# Fitting an antibody to an IS1 family transposase

The surface this antibody covers is largely helical and rich in lysine and arginine. It also offers a short run of serines and a patch where tryptophan and isoleucine side chains lie exposed. It belongs to an IS1 family transposase, possibly just one domain of the protein.

Target: MKCPHCTGRGVKRGLRRTNLGKKQLYLCTKCGRKFTTDWPKMRFHRSDVMHAVRLYKSGSSSSKVKRQLESRGVKVSRWTIIKWVRRFG

Starting antibody Fv: VH: EVQLVQSGAEVKKPGDSLKISCKGSGYSFTSYWIGWVRQKPGKGLEWMGIINPGNSNTRYSPSSLGQVSISVDKSISTAYLQWSSLKASDTAMYYCARDLERSDDDDGSAEFEYWGQGTLVTVSS VL: QSVLTQPPSVSAAPGQKVTISCSGSNSNIGLMDVSWYQQLPETAPKLLIYENNERASGIPDRFSGSKSGTSATLGITGLQTGDEADYYCGTDDFDTRQYVFGTGTKVTVL

Predicted complex (target, then binder):
């Protein structure tokens, strides 16, 4: 498992209790930080997230991507779209 | 017609308080973020902060945080910029500007579509 | 980065083309939408370009905008004496959650 902080190897370190249930906890063997790799329940469907990222990467402004998602009934801020672009792009 | 009309020029001394205004008309005042931009004599534009008039959520630049207060009175469609104690370095032209995007977004502006005429503030001893 | 760097001045003869660069970082120009503003002498700024390359209402098509990587460019073709002004880029910075203006460029028509 890759550490999100330093790309070192993460090893399982039991469970972490969250508001949404228990998640697998990892310890990075390189930097010593703890992390989870399970995404919490997303407020948005994965296909909408990846659609937004594809539109942005193909050259649409964040404002245009937002408007296209709104036309499909998905309310999202430009800042959240850019969070997705950073994470998944 | 969208308009932002600012209060008149001010001549002040160091230590004075001041509140300048920006009245919006021709649109739904609470539907758009309002920003404040200053321009010191001979210098460029400097973003000071932005406010959502619908809920008063506010962000400040580092240089403005703790130095000025941005507020609104939505009953009269007016935004304010306020100092408790002016300094000579506060001498500048102050503009209000309206965001292009509706304020139902969590976050404020990337595009200032409409601008007030500016309020010149002169602070001298 | 909290600074968008522009050349201090550019100039050209009437009818010619000028370009104005705006250099930033990944957290601002690289990620967020870029706008351009014109400030004629002793007036308020006016929006020229928004969403990187869209012209504001009433702006002629001889004004154009683009961005690549962490840089943005304003182009002015068919330069006219009425284009003598200061020009500013602007964008949000994703990391600081601040809006940032460029350092400004004075356009002179020779």
């Amino acid at each position: 498992m890759k550490c999100p902080h330093c790309t070192g190897r993460g090893v399982k370190r039991g469970l972490r209790r969250t508001n949404l249930g228990k998640k697998q906890l990892y310890l990075c063997t390189k930097c010593g930080r703890k992390f989870t790799t399970d995404w919490p329940k997303m407020r948005f469907h994965r296909s909408d997230v990846m659609h937004a990222v594809r539109l942005y990467k193909s050259g649409s402004s964040s404002s245009k991507v937002k408007r296209q998602l709104e036309s499909r009934g998905v309310k999202v801020s430009r800042w959240t779209i850019i969070k997705w672009v950073r994470r998944f792009g | 017609e969208v308009q932002l009309v600012q209060s008149g020029a001010e001549v002040k001394k160091p230590g004075d308080s001041l509140k300048i205004s920006c009245k919006g008309s021709g649109y739904s005042f609470t539907s758009y973020w309002i920003g404040w931009v200053r321009q010191k004599p001979g210098k460029g534009l400097e973003w000071m902060g932005i406010i959502n008039p619908g809920n008063s959520n506010t962000r400040y630049s580092p240089s403005s945080l703790g130095q000025v207060s941005i507020s609104v009175d939505k009953s009269i469609s007016t935004a304010y910029l306020q100092w408790s104690s002016l300094k000579a370095s506060d001498t500048a032209m102050y503009y209000c500007a309206r965001d292009l995007e509706r304020s139902d977004d969590d976050d404020g502006s990337a595009e200032f579509e409409y601008w007030g005429q500016g309020t010149l503030v002169t602070v001298s001893s | 980065q909290s600074v968008l760097t522009q050349p201090p001045s550019v100039s050209a003869a009437p009818g010619q083309k000028v370009t104005i660069s705006c250099s930033g970082s990944n957290s601002n120009i690289g990620l967020m939408d870029v706008s351009w503003y014109q400030q004629l002498p002793e007036t308020a700024p006016k929006l020229l370009i928004y969403e990187n390359n869209e012209r504001a209402s009433g702006i002629p098509d001889r004004f154009s905008g683009s961005k690549s990587g962490t840089s943005a460019t304003l182009g002015i073709t068919g330069l006219q004496t009425g284009d003598e002004a200061d020009y500013y880029c602007g964008t949000d910075d994703f990391d600081t959650r601040q809006y940032v203006f460029g350092t400004g460029t004075k356009v002179t028509v020779l």

Residues are numbered sequentially along each chain. Antibody residues are marked VH or VL, and the others belong to the target. All structures and binding outcomes here come from computation, with nothing measured. Each mutant is built on the best design so far and compared with it.

## What happens with arginine in place of VH Asp105, threonine for VL Leu31, asparagine for VL Asp33 and leucine for VL Phe94?

Computed binding drops sharply. In the starting design, VL Leu31 and Phe94 rest against Ile82 and Arg86, VL Asp33 hydrogen-bonds to Ser62 and Ser63, and VH Asp105 has no steady partner. The mutant cannot be placed reliably on the target, so its contacts offer no explanation.

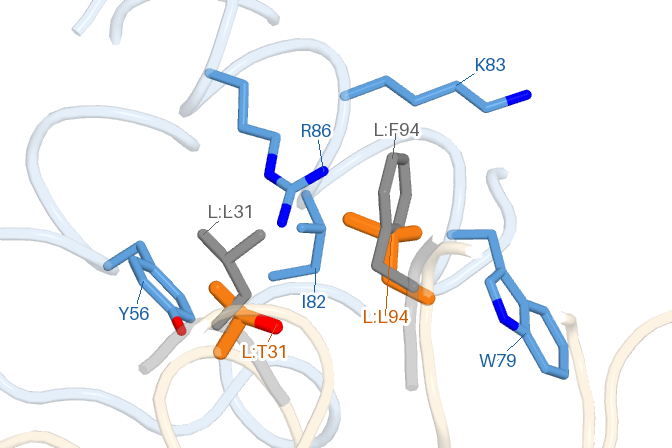
Leucine replaces VL Phe94 and threonine replaces VL Leu31 near Tyr56, Trp79, Ile82 and Arg86, with old side chains gray, new ones orange and target residues blue. The close-ups each come from a single predicted structure, whose polar contacts are dashed; the text goes by what most predictions agree on, which may be fewer bonds.

## How about tryptophan in place of both VH Asp105 and VL Phe94, methionine for VH Asp107 and tyrosine for VH Glu111?

This mutant scores below the starting design. VL Trp94 covers the same residues as phenylalanine, and VH Met107 still lies against Trp79. VH Trp105 only grazes Ser77, while VH Tyr111 loses a faint touch on Ser63. A salt bridge forms between VH Asp104 and Arg78, but another, from VL Asp95 to Arg86, disappears. Shedding acids may be costly on so basic a surface.

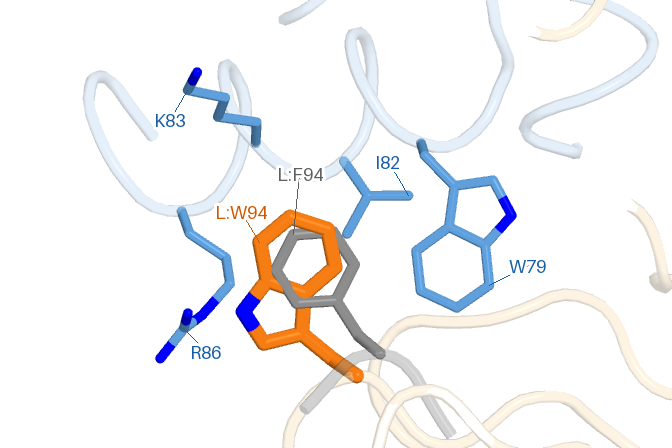
Tryptophan replaces VL Phe94 beside Trp79, Ile82, Lys83 and Arg86.

## What do arginine in place of VH Glu101 and proline in place of VH Arg102 do?

Computed binding goes up, and this pair in CDR-H3 is carried forward. The contacts do not explain it. VH Glu101 gives up a hydrogen bond to Ser63 and a salt bridge to Arg67, leaving an arginine near a like charge, and VH Asp107 comes off Trp79. VH Pro102 makes no steady contact, though its ring might usefully stiffen the loop.

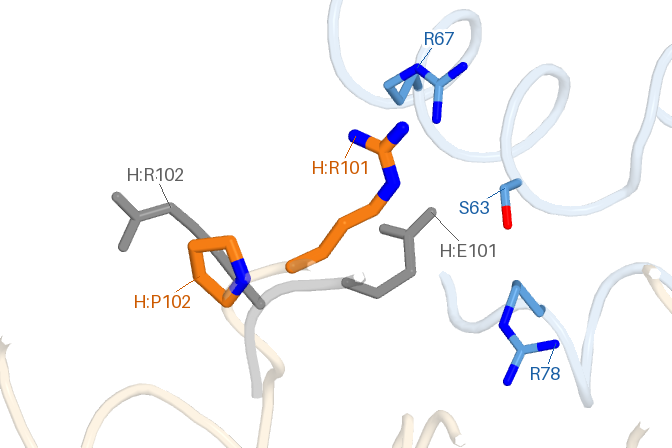
Arginine replaces VH Glu101 and proline replaces VH Arg102, shown with Ser63, Arg67 and Arg78.

## How do glutamate in place of VL Asp33 and methionine in place of VL Glu51 fare?

They score below the best design so far. VL Glu33, in CDR-L1, preserves the hydrogen bonds to Ser62 and Ser63. In CDR-L2, VL Met51 lies against Ser63 and Lys64 but cannot supply glutamate's hydrogen bond to Ser61 or its salt bridges to Lys64 and Arg67. An oily side chain probably suits this polar spot poorly.

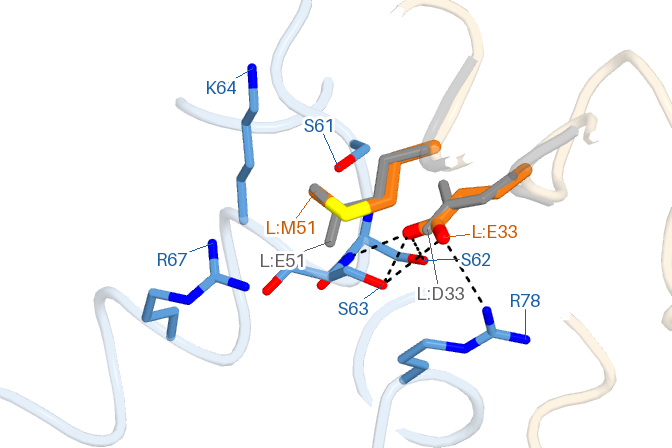
Glutamate replaces VL Asp33 and methionine replaces VL Glu51 near Ser61, Ser62, Ser63, Lys64 and Arg67.

## What about serine in place of VL Asn52 and glutamate in place of VL Asp95?

Computed binding goes down. VL Ser52 loses a glancing contact with Ser61, while VL Glu95 maintains the salt bridge to Arg86. Elsewhere VL Met32 leaves Ile82, but VH Arg101 settles against Arg67 and VH Asp107 against Trp79. These mixed shifts give no clear cause.

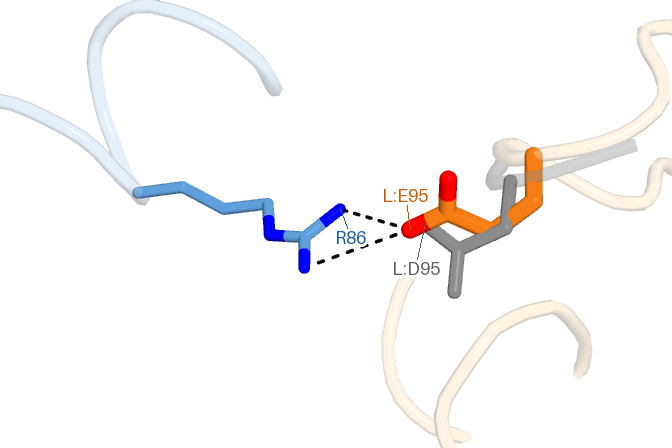
Glutamate replaces VL Asp95 next to Arg86.

## What follows from asparagine in place of VH Asp99 and tyrosine in place of VH Phe112?

The mutant scores above the best design so far and takes its place. Neither position steadily touches the target, before or after. Between them, however, VH Asp104 gains a salt bridge to Lys75, VH Asp106 a backbone hydrogen bond to Trp79, and VH Arg101 a resting place on Arg67. The changes flank CDR-H3 and may work by repositioning it.

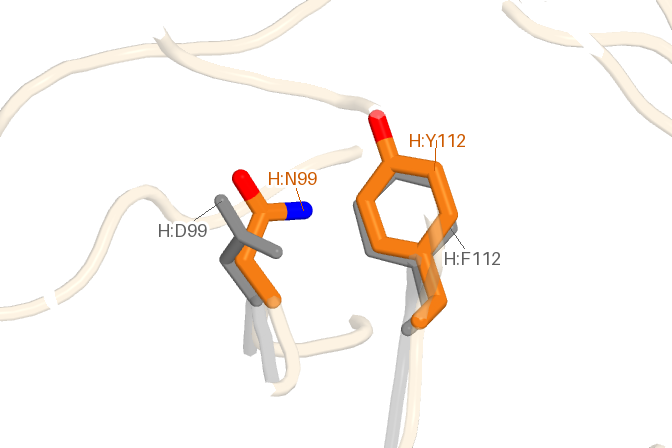
Asparagine replaces VH Asp99 and tyrosine replaces VH Phe112, with no target residue close enough to draw.

## What about serine in place of VH Gly108, glutamate for both VL Asp93 and VL Asp95, and lysine for VL Tyr99?

Up goes computed binding, and all four changes are kept. The altered residues reveal little about why. VH Ser108 retains the backbone hydrogen bond to Arg78, VL Glu93 still just brushes Trp79, and VL Glu95 still pairs with Arg86. VL Lys99 brings a positive charge near Arg78, and VH Asp106 loses its bond to Trp79. Since VL Glu95 also appears in a lower-scoring mutant, it cannot be credited on its own.

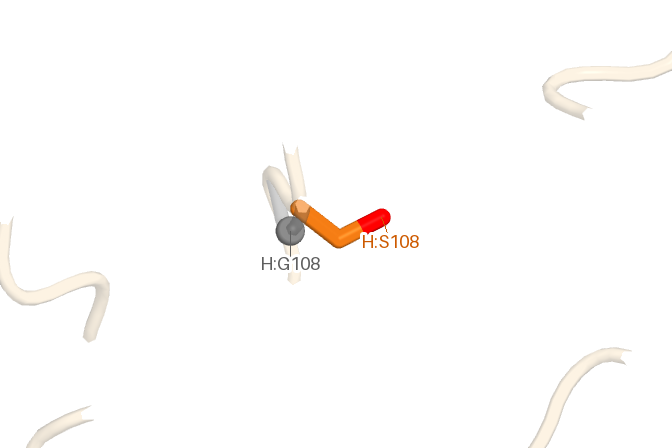
Serine replaces VH Gly108, with the old binder overlaid on the new pose and no target residue close enough to draw.

## How do glycine in place of VH Asp107 and asparagine in place of VH Ser108 compare?

Computed binding falls. In the best design so far, VH Asp107 is a hub: it forms salt bridges with Lys66 and Arg78, lies against Ser77, and hydrogen-bonds to Trp79 and the Arg78 backbone. Glycine does none of this, and VH Asp104 also lets go of Lys75. VH Asn108 keeps its backbone bond to Arg78, so the missing aspartate is the likelier cause.

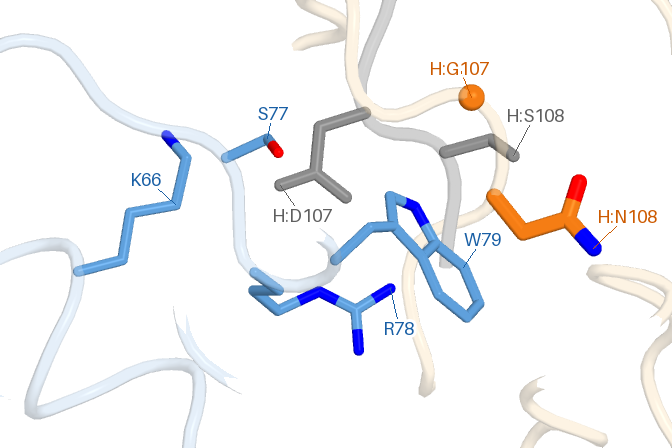
Glycine replaces VH Asp107 and asparagine replaces VH Ser108 near Lys66, Ser77, Arg78 and Trp79.

## What happens with glycine in place of VH Asn55 and serine in place of VH Asp104?

Computed binding holds about level, and the changes are not kept. VH position 55, in CDR-H2, has no steady contact either way. VH Ser104 gives up the salt bridge to Lys75, and VH Asp107 loses its hydrogen bond to Trp79. Both interactions appear dispensable.

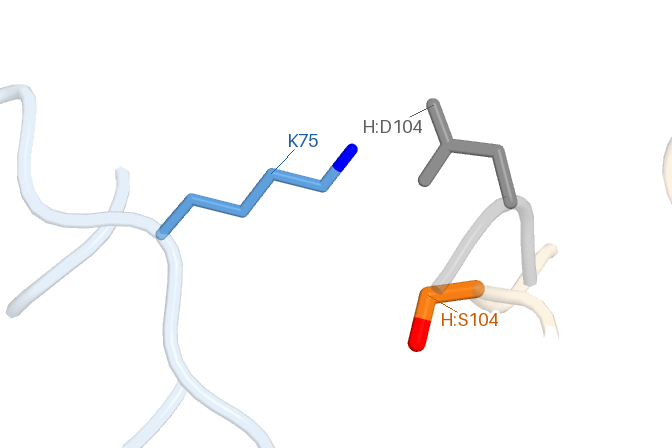
Serine replaces VH Asp104 near Lys75.

## What do asparagine in place of VL Asp33 and methionine in place of VL Arg97 do?

This mutant scores far below the best design so far. VL Met97 lies on Trp79 as the arginine does. VL Asp33 bonds to the side chains and backbone of Ser62 and Ser63, whereas asparagine keeps only the Ser63 side chain. VL Glu51 also loses Ser61. A carboxylate can accept hydrogen bonds at both oxygens, which may be why a similarly sized amide substitutes poorly.

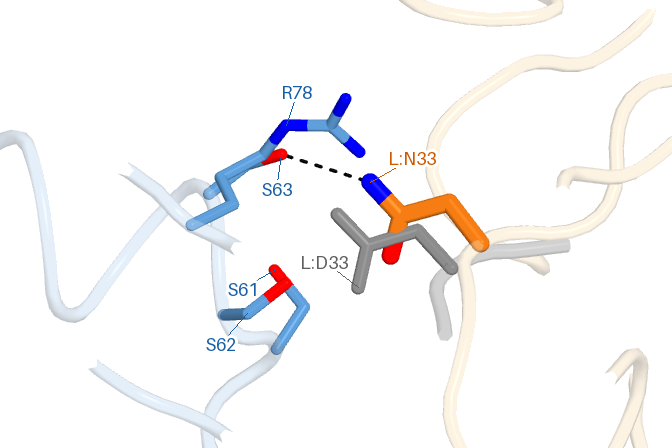
Asparagine replaces VL Asp33 beside Ser61, Ser62, Ser63 and Arg78.

## How about arginine in place of VH Ser108 and valine in place of VL Gly30?

Computed binding goes down steeply. VL Val30 preserves the backbone hydrogen bond to Tyr56. VH Arg108 loses the one to Arg78 and merely skims that residue and Trp79, while VL Asp33 fits less closely against Ser62. A long cation plausibly sits badly beside Arg78, though the valine may contribute.

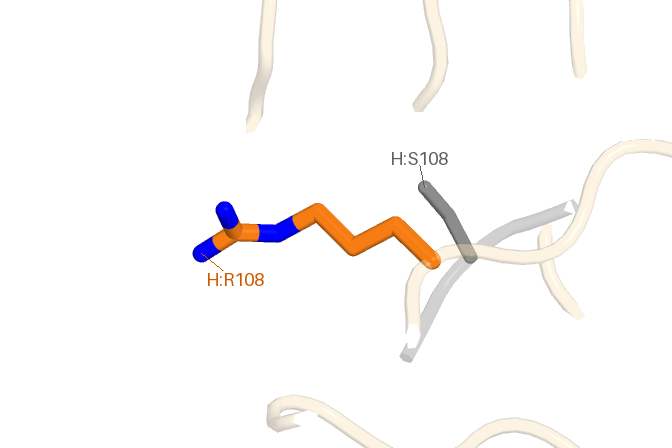
Arginine replaces VH Ser108, with no target residue close enough to draw.

## What about glutamate in place of VH Asp105, asparagine for VH Ser109, aspartate for VL Leu31 and leucine for VL Asp33?

The result is a large drop in computed binding. VL Leu33 has no polar side-chain atoms to bond with the serines and hardly reaches them. VL Asp31 gains a salt bridge to Arg86 but loses the backbone bond to Tyr56. VH Glu105 drops aspartate's salt bridge to Lys66, and VH Asn109, like serine, only grazes Arg78. The new charge pair apparently cannot offset the losses.

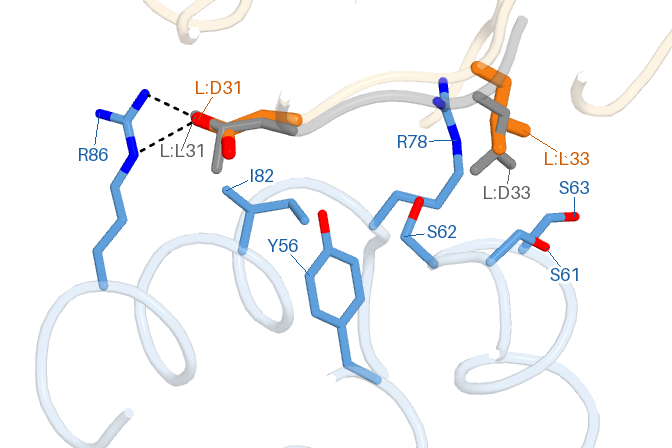
Leucine replaces VL Asp33 and aspartate replaces VL Leu31 near Tyr56, Ser62, Ser63, Ile82 and Arg86.

## How do serine in place of VH Glu111 and tryptophan in place of VL Asp33 fare?

They score far below the best design so far. VH Ser111 loses only a faint contact with Ser63. VL Trp33 presses against Ser63 and Arg78 without any of aspartate's hydrogen bonds, and VL Glu51 loses its bond to Ser61. Bulk seems a poor exchange for polar fit here.

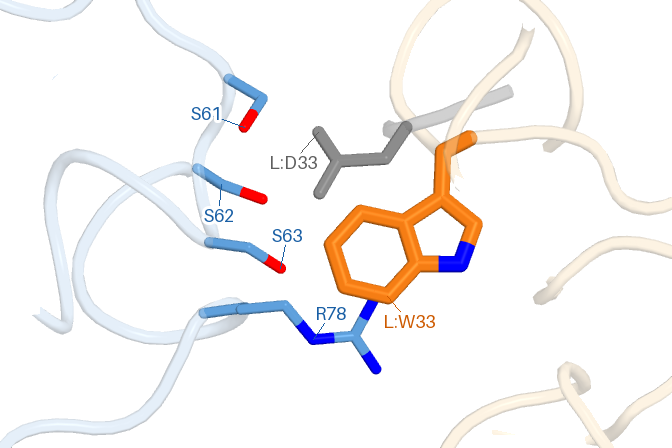
Tryptophan replaces VL Asp33 beside Ser61, Ser62, Ser63 and Arg78.

## What follows from glutamate in place of VH Asp104, leucine for VH Ser108, arginine for VL Phe94 and isoleucine for VL Arg97?

Computed binding plunges. No trustworthy pose emerges, so the fate of the old contacts with Lys75, Arg78 and Trp79 is unknown. One suspect is VL Arg94, in CDR-L3, which puts a positive charge where phenylalanine lies against Lys83 and Arg86.

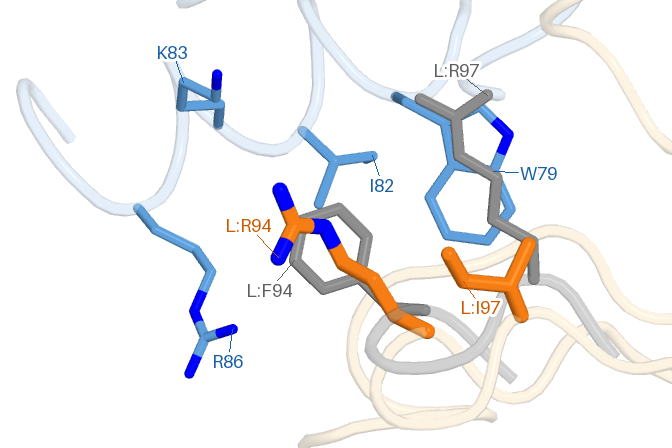
Arginine replaces VL Phe94 and isoleucine replaces VL Arg97 near Trp79, Ile82, Lys83 and Arg86.

## What happens with leucine in place of both VH Ser109 and VL Glu51?

The mutant lands far below the best design so far. VH Leu109 makes fuller contact with Arg78, but VL Leu51 forfeits the hydrogen bond to Ser61 and the salt bridge to Arg67. VL Asp33 also loses its bond to the Ser62 backbone. As with methionine, a nonpolar residue at VL position 51 seems ill matched to its surroundings.

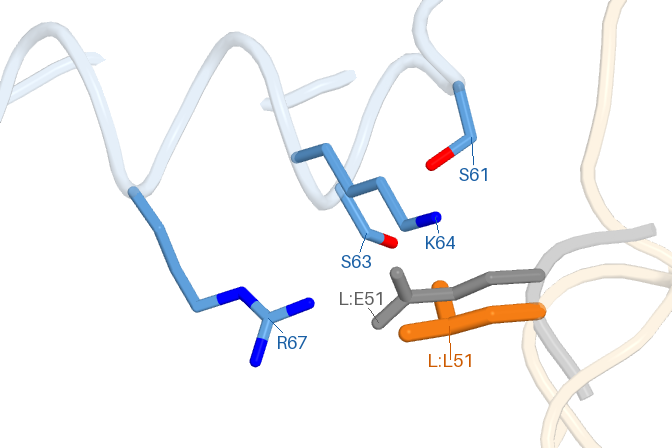
Leucine replaces VL Glu51 near Ser61, Ser63, Lys64 and Arg67.

## How about phenylalanine in place of VH Asp107 and leucine in place of VL Asp33?

Computed binding goes down heavily, and the model finds no dependable placement. Both well-connected aspartates, one facing Lys66 and Arg78 and the other the serines, become hydrophobic at once. That probably matters, but their effects cannot be separated.

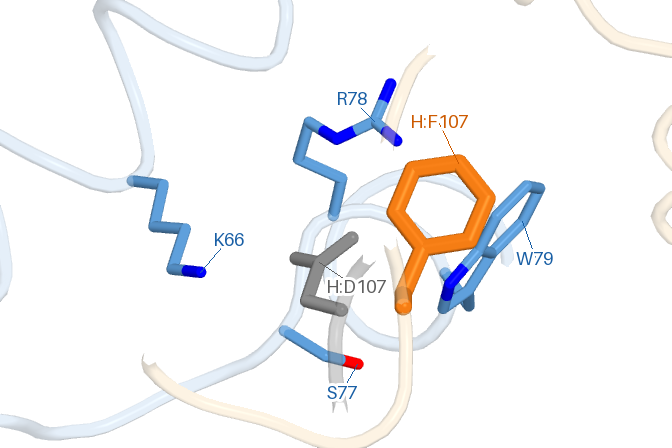
Phenylalanine replaces VH Asp107 near Lys66, Ser77, Arg78 and Trp79, with the mutant overlaid on the earlier design's pose.

## What do glycine in place of VH Asp105 and serine in place of VL Glu51 do?

Computed binding barely moves, so the best design so far stands. VH Gly105 loses the salt bridge to Lys66. VL Ser51 gives up Ser61 and Arg67 but hydrogen-bonds to Ser63, taking over from VL Asp33. Meanwhile VL Glu54 pairs with Arg67 and VL Asp33 with Arg78. A small polar residue may suffice when nearby acids cover for it.

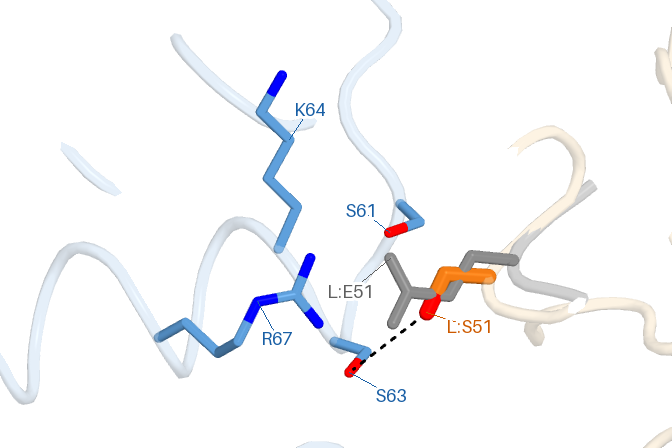
Serine replaces VL Glu51 near Ser61, Ser63, Lys64 and Arg67.

## What about isoleucine in place of VH Glu111 and valine in place of VL Phe94?

This pair scores far below the best design so far. VH Ile111 loses a slight touch on Ser63. Phenylalanine at VL position 94 spans Trp79, Ile82, Lys83 and Arg86, but valine reaches only Ile82 and is probably too small. The VH Asp107 salt bridge to Lys66 and the VH Ser108 backbone bond to Arg78 also go.

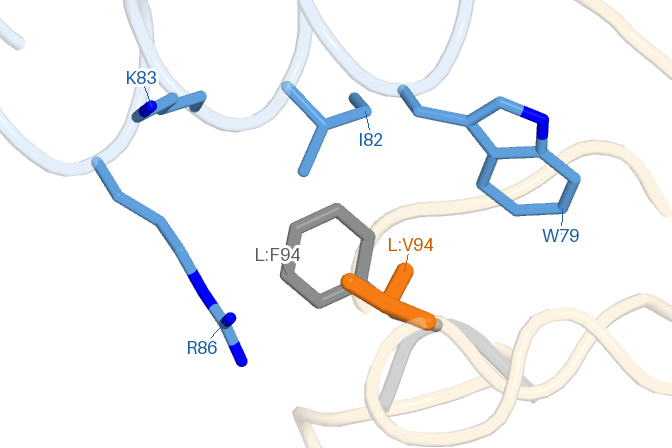
Valine replaces VL Phe94 beside Trp79, Ile82, Lys83 and Arg86.

## What this target wants from a binder

The best design overall carries VH Asn99, Arg101, Pro102, Ser108 and Tyr112, with VL Glu93, Glu95 and Lys99. Its predicted binding is far above the starting design's, and its interface is modelled with confidence.

Final design: VH: EVQLVQSGAEVKKPGDSLKISCKGSGYSFTSYWIGWVRQKPGKGLEWMGIINPGNSNTRYSPSSLGQVSISVDKSISTAYLQWSSLKASDTAMYYCARNLRPSDDDDSSAEYEYWGQGTLVTVSS VL: QSVLTQPPSVSAAPGQKVTISCSGSNSNIGLMDVSWYQQLPETAPKLLIYENNERASGIPDRFSGSKSGTSATLGITGLQTGDEADYYCGTDEFETRQKVFGTGTKVTVL

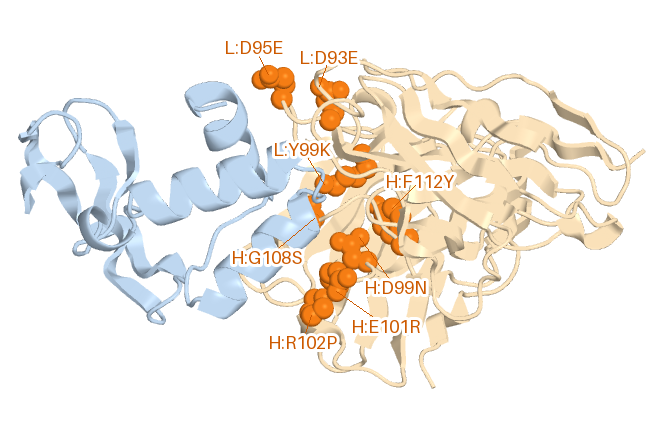
The final complex, with the target pale blue, the binder pale orange and side chains that differ from the start as orange spheres.

The predictions favor aspartate at VL position 33 for Ser62 and Ser63, aspartate at VH position 107 for Lys66 and Arg78, and phenylalanine at VL position 94 across Trp79, Ile82, Lys83 and Arg86. Around these, VL Gly30 and Leu31 hold Tyr56 through the backbone, VL Met32 and Arg97 lie on Trp79, and VL Asp92 and Glu95 pair with Arg78 and Arg86. VL position 51 does best when polar, and VH position 108 when small. Changes come in groups, so these preferences are inferences.

Charge matching alone is an incomplete guide. The salt bridges from VH Asp104 and Asp105 look expendable, and the gains in predicted binding include like charges and changes that never touch the target, some perhaps shaping CDR-H3. The predictions argue against hydrophobic residues facing the serines, removing the acid at VL position 33 or VH position 107, bulk at VH position 108, and a smaller or positively charged replacement for VL Phe94.